The starting design was a 67-residue minibinder, two helices joined by a loop, modelled against a mitochondrial inner membrane protease subunit from Protostomia.

Target sequence: MTLFRNILSRCLRLSGFVIQSAAAAYCVIEFCGDLVICSGPSMEPTIQSFDILISDHISVHTNGIRRGDIVTAKNPINPKQYICKRVVAVHGDQLISGSLVLKIPKGHVWLEGDNKDNSVDSRSYGPVPLGLIRGRALCRIYPYHRATFFRNESKPYAQ

Starting design: DELFLRIFAALYRPAKEAERFYRRDARYVELTPNPTVRELARRAYRERIRKAEIAQVVFALFILYLQ

Folding the sequences together gives this model.
Amino acid sequence: MTLFRNILSRCLRLSGFVIQSAAAAYCVIEFCGDLVICSGPSMEPTIQSFDILISDHISVHTNGIRRGDIVTAKNPINPKQYICKRVVAVHGDQLISGSLVLKIPKGHVWLEGDNKDNSVDSRSYGPVPLGLIRGRALCRIYPYHRATFFRNESKPYAQ
Amino acid sequence: DELFLRIFAALYRPAKEAERFYRRDARYVELTPNPTVRELARRAYRERIRKAEIAQVVFALFILYLQ
């Protein structure tokens, strides 16, 4: 009985450690970043279909999304899908859309695909709240011969 | 073990700051012009706040378990 109780106690402690470690690992992955497989032509030539990207979730949680960043977000038209677009404008920016001058509301970004003639983006559904942004694309890791880091070509405005 | 303790302690504070950010920023969702996007965003902010709260609890419990 004593040996059986000792073995059972160790199994219960190990099970608790495994469960807590798995929960902690899940939260770290969900909070920090993931891999994204892109589909569709809207970001061509920057991102081709079936490119695999590393996405940074930390920038979203820290309000670090800047003009020129490539982001992944829930598709406003089909919420079960994610889209990949470029942040063209942020809070306080003004855009000309058709004959109207649009001011981007606080807490919103304006998303457009790099393949502007073949993209359904903010020109169709309007500014996107930051809550829909899942992550910032850092780099493409597949295909290996086109692996690269995505440059934000906007200059920092403070220097 | 001490390395892991420091790592998870360092993650707790950013998770709390993320919760505060999303609670504050969720108030701007009413500025969204498209009503479909606005409703989707309300649900998304609620989910992000909940995930940040869960992460805080998980990190805190794991820190206590490692001690």

The binder's first helix ran past target A24, F31 and H61, and its loop lay against target H108, Y125, P127 and P129. The second helix returned past target G131, formed salt bridges with target K74 and E30, and covered the target helix from F17 to V28. All structures and binding outcomes here were computed, and none was measured. Each variant was built on the best design so far, called the template, and compared with it.

Carrying K to R at position 16, the binder was predicted to bind better than the starting design. Neither side chain at this first-helix position held a steady target contact. Elsewhere, binder F4 and F8 gained packing on target Q20, while binder Y22 lost its hydrogen bond to target H61, so any benefit seemed indirect. This variant became the template.

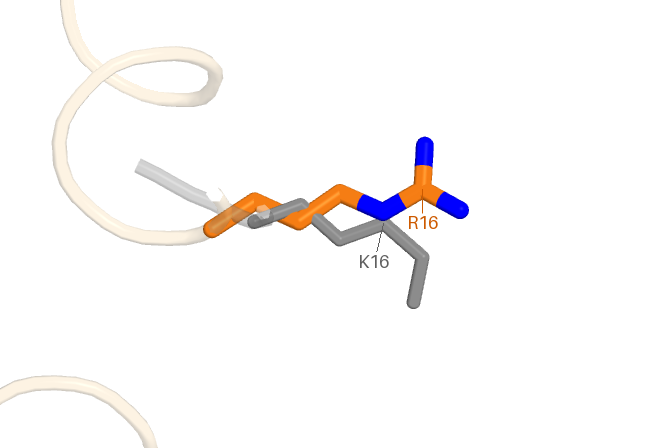
K to R at position 16, with the old side chain gray and the new one orange; target residues, blue in other close-ups, are too distant to be drawn. The close-ups each come from a single predicted structure, whose polar contacts are dashed; the text follows the consensus of the predictions, so the two can differ.

When introduced together, P to R at position 14 and F to H at position 62 improved predicted binding. In the template's first helix, proline had rested against target C32; arginine instead lay against target H61 and hydrogen-bonded to it. In the second helix, histidine kept phenylalanine's packing on target Q20 and added a hydrogen bond. The new polar contacts, or the removal of a helix-straining proline, may have helped, but neither replacement was tested alone. Both were carried forward.

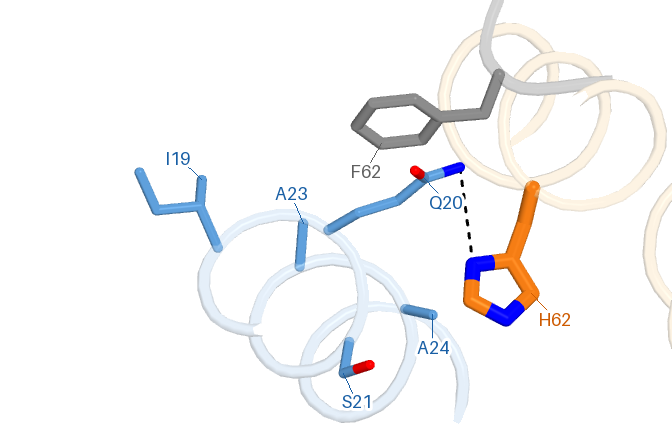
F to H at position 62, with target I19, Q20, S21, A23 and A24.

The variant with I to L at position 7 kept about the same predicted affinity. Neither of these similar aliphatic side chains engaged the target steadily from the first helix. Binder Y65 lost contact with target F17 at no evident cost, and the template stayed as it was.

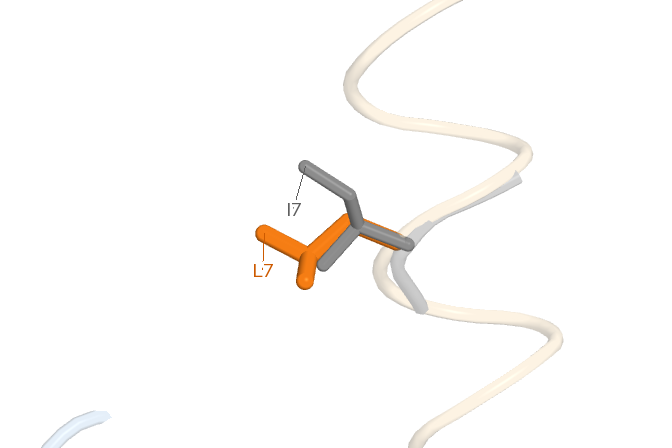
I to L at position 7, with no target residue near enough to be drawn.

For V to M at position 29 with A to V at position 52, the prediction was a loss in affinity. Position 29, in the first helix, traded a glancing contact with target P129 for one with target H108. Position 52, in the second, met target F31 either way, but nearby binder R48 lost its hydrogen bond to the backbone of target G131. A branched valine may have fitted this helical site less well, though methionine could share the blame. Neither was kept.

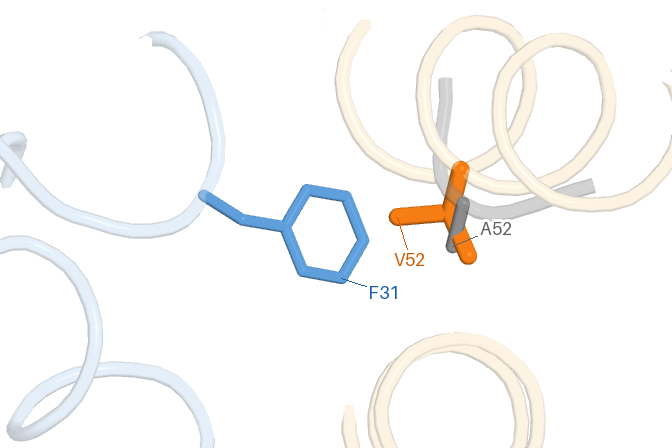
A to V at position 52, beside target F31.

With L to N at position 66, the binder was essentially unchanged in modelled binding. This end of the second helix had no lasting target contact with either residue, which probably explained why a polar side chain was tolerated. The template kept leucine.

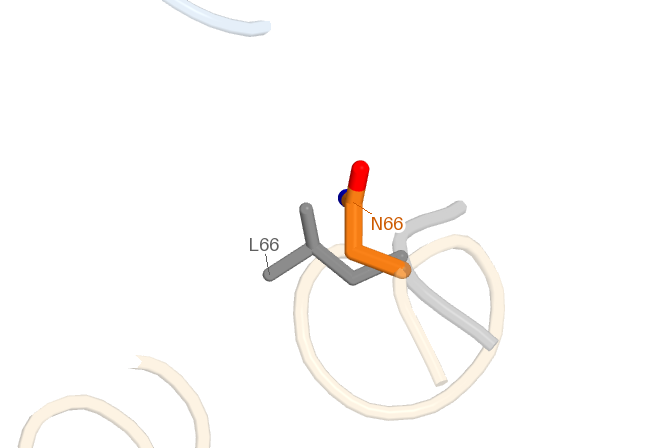
L to N at position 66, with no target residue within drawing range.

Introducing F to W at position 21 and V to Y at position 58 had little effect on predicted binding. Phenylalanine had lain against target H61 and N63; tryptophan hydrogen-bonded to target N63 and the V60 backbone and reached L130. On the second helix, valine had covered target A23, A24 and C27, whereas tyrosine retained only A23. A gain at one site may have offset a loss at the other, and the pair was not adopted.

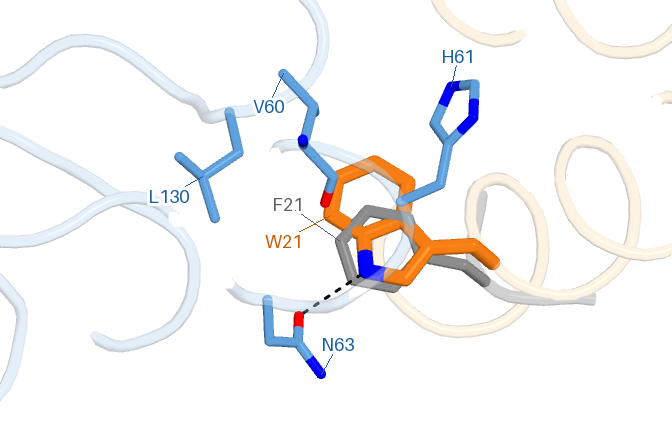
F to W at position 21, among target V60, H61, N63 and L130.

The variant with L to E at position 31 roughly held its computed affinity. Leucine, at the end of the first helix, had sat against target P105, while glutamate only grazed target P105, K106 and H108. That hydrophobic contact appeared dispensable, though leucine stayed in the template.

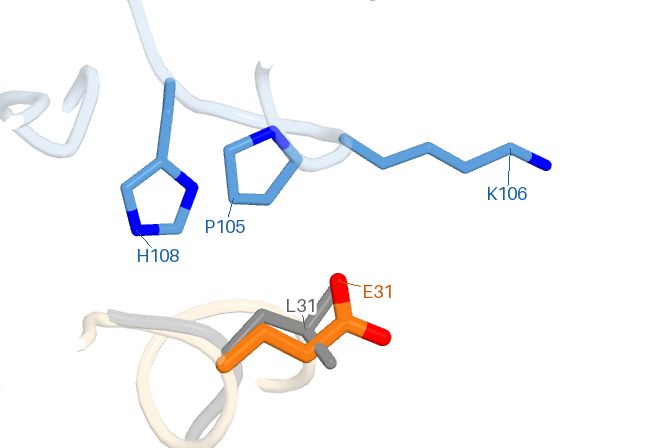
L to E at position 31, near target P105, K106 and H108.

Pairing D to E at position 25 with R to Q at position 48 gave no clear change in predicted affinity. Either acid at 25 merely brushed target G107 and L130. In the second helix, arginine had formed a salt bridge with target E30 and a hydrogen bond to the target G131 backbone, but lay near the positive target R134. Glutamate gave up those bonds along with the likely repulsion, perhaps an even trade. The template was retained.

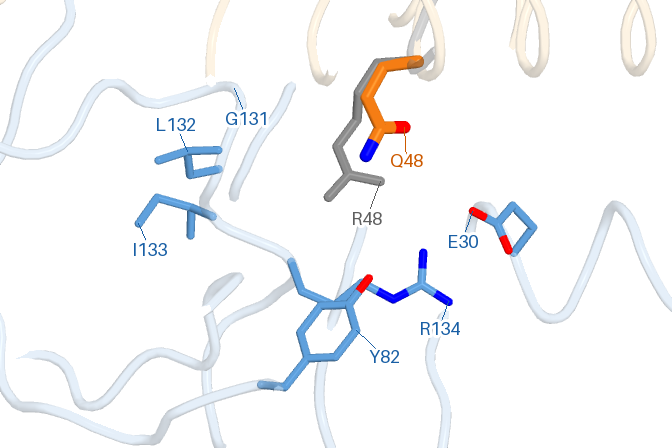
R to Q at position 48, with target E30, G131, I133 and R134 among the residues drawn.

Carrying N to L at position 34, the binder was predicted to bind about as well as the template. This loop residue exchanged a hydrogen bond to the backbone of target Y125 for packing against the same tyrosine, suggesting that either interaction could serve. The salt bridge from binder E47 to target K74 also disappeared. Asparagine stayed.

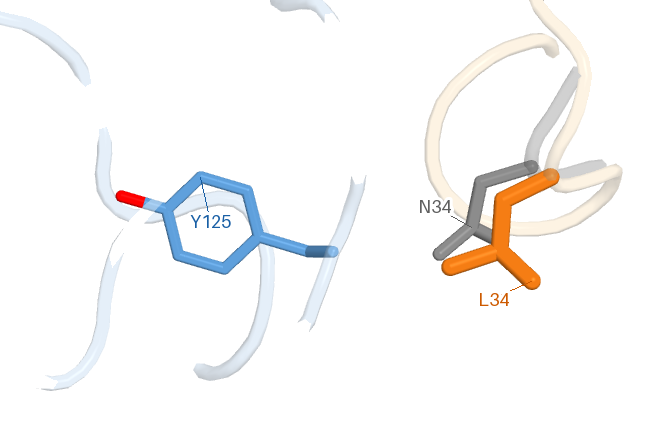
N to L at position 34, next to target Y125.

Together, Y to E at position 28 and P to I at position 33 left modelled binding much the same. Tyrosine, late in the first helix, had hydrogen-bonded to target K106 and leaned on K106 and G107; glutamate kept only the K106 packing. In the loop, isoleucine lost proline's contact with target P127. These contacts seemed to matter little, and neither replacement was taken up.

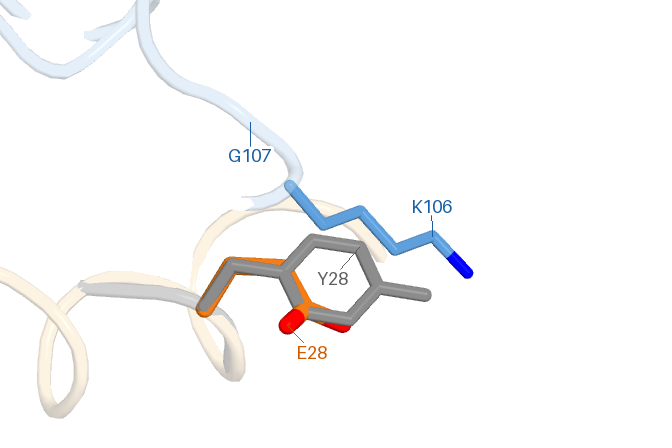
Y to E at position 28, alongside target K106 and G107.

The variant with D to R at position 25 stayed level in predicted affinity. Like aspartate, arginine only skimmed target G107 and L130, and it also brushed target N63. This first-helix site was probably too peripheral for a charge reversal to count, and the template did not change.

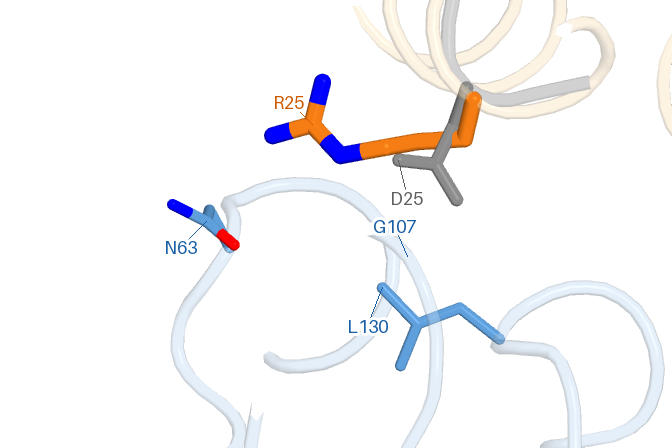
D to R at position 25, with target N63, G107 and L130.

For R to E at position 48, the computed result was a loss in affinity. The salt bridge to target E30 and the hydrogen bond to the target G131 backbone both vanished, and a negative charge now sat beside E30. Since the glutamine variant had lost the same bonds without penalty, repulsion was the likelier cause. The replacement was dropped.

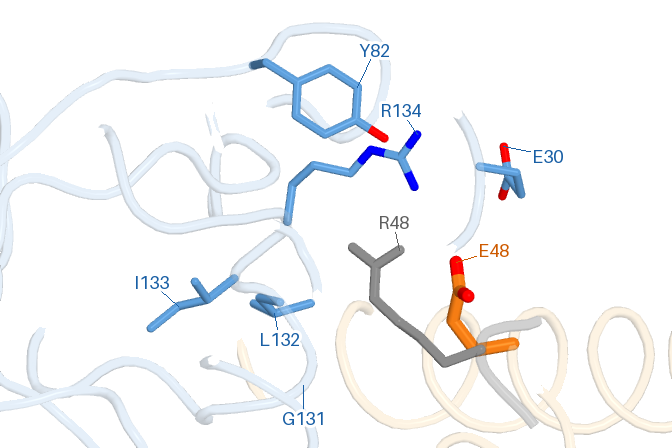
R to E at position 48, with target E30, Y82 and G131 through R134.

With L to V at position 61, the binder roughly matched the template in predicted binding. A hydrogen bond from this second-helix residue's backbone to target Q20 gave way to packing on that glutamine, apparently a neutral exchange. Leucine was retained.

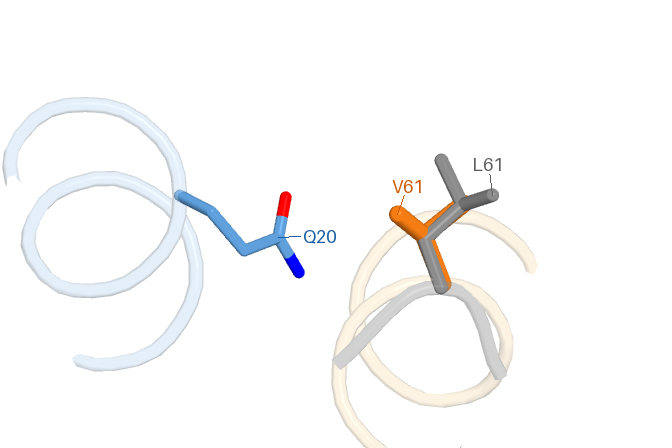
L to V at position 61, beside target Q20.

When introduced into the template, A to L at position 41 and F to Y at position 59 severely impaired predicted binding. Both lay in the second helix, alanine against target P129 and L132, and phenylalanine against target C27 and V28. The variant could not be placed reliably on the target, so its contacts were unknown. Leucine may have been too bulky, or tyrosine's hydroxyl unsuited to a nonpolar patch, but the effects could not be separated. Both were discarded.

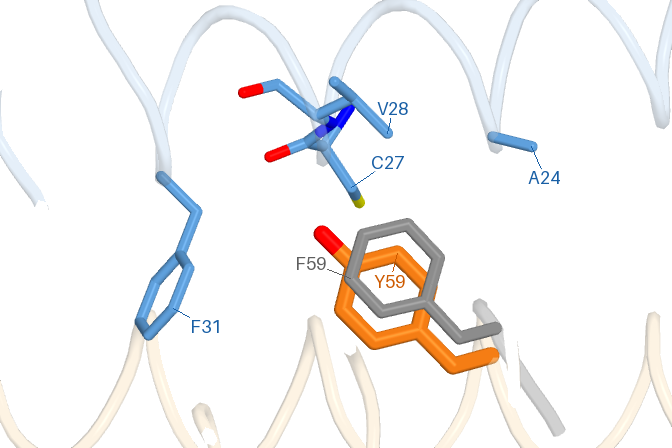
F to Y at position 59, with target A24, C27, V28 and F31.

The variant with P to N at position 33 approximately kept its modelled affinity. Proline's contact with target P127 was lost, as was the packing of neighbouring binder T32 on target H108 and P129. As with isoleucine here, the loop seemed to tolerate looser contact. Proline remained in the template.

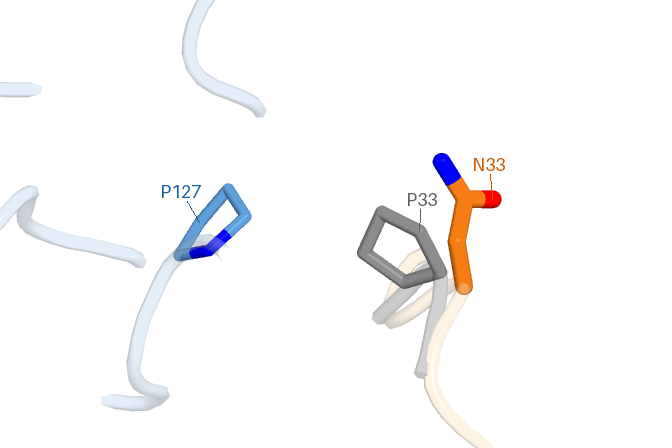
P to N at position 33, near target P127.

Replacing F to H at position 8 brought no appreciable change in predicted affinity. Phenylalanine had pressed on target A24 from the first helix, and the smaller, more polar histidine hardly reached it. That contact probably contributed little, and the template stood.

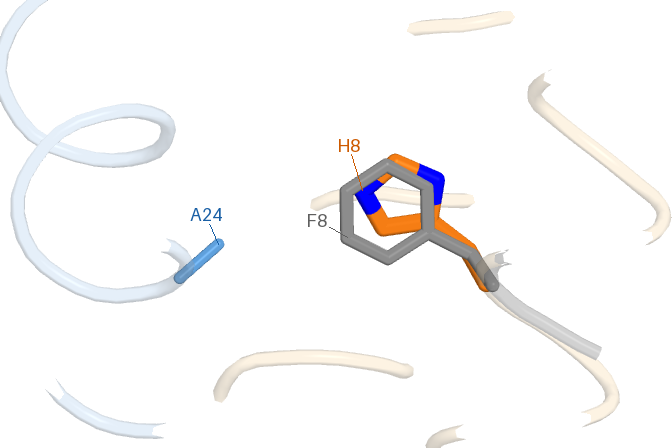
F to H at position 8, with target A24.

Carrying D to S at position 1 and R to K at position 48, the binder was predicted to bind better than the template. The N-terminal residue made no steady target contact in either form. Lysine lost arginine's salt bridge to target E30, but hydrogen-bonded to the backbone of target I133 as well as G131 and no longer placed its charge close to target R134. It may have suited these backbone carbonyls better, although its effect was not isolated from serine's. Both replacements were kept.

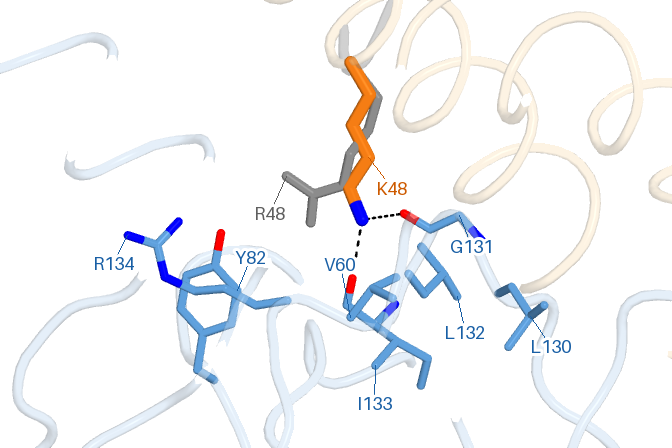
R to K at position 48, with target V60, Y82 and L130 through R134.

That variant was the best overall, with a confidently modelled interface and far better predicted binding than the start. It carried D to S at position 1, P to R at 14, K to R at 16, R to K at 48 and F to H at 62.

Final design: SELFLRIFAALYRRAREAERFYRRDARYVELTPNPTVRELARRAYREKIRKAEIAQVVFALHILYLQ

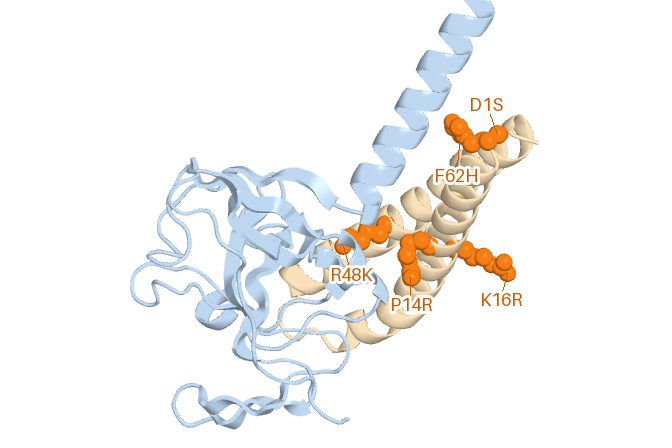
The whole final complex, with the target pale blue, the binder pale orange and the side chains that differ from the start as orange spheres.

The predictions favored a nonpolar face on the binder's second helix: A52, A55, V58 and F59 against target A23 to F31, and V37, L40 and A41 around target P129 and L132. They also favored hydrogen-bonding side chains, with binder R14 at target H61, binder H62 at target Q20 and binder K48 at the target G131 and I133 backbone, though each arrived with another replacement. Arginine was preferred at binder position 16 without a direct contact to explain it, while positions 7, 8, 25, 28, 31, 33, 34, 61 and 66 tolerated the replacements tried. The predictions argued against an acid at binder position 48 beside target E30, against methionine at 29 combined with valine at 52, and most strongly against leucine at 41 combined with tyrosine at 59.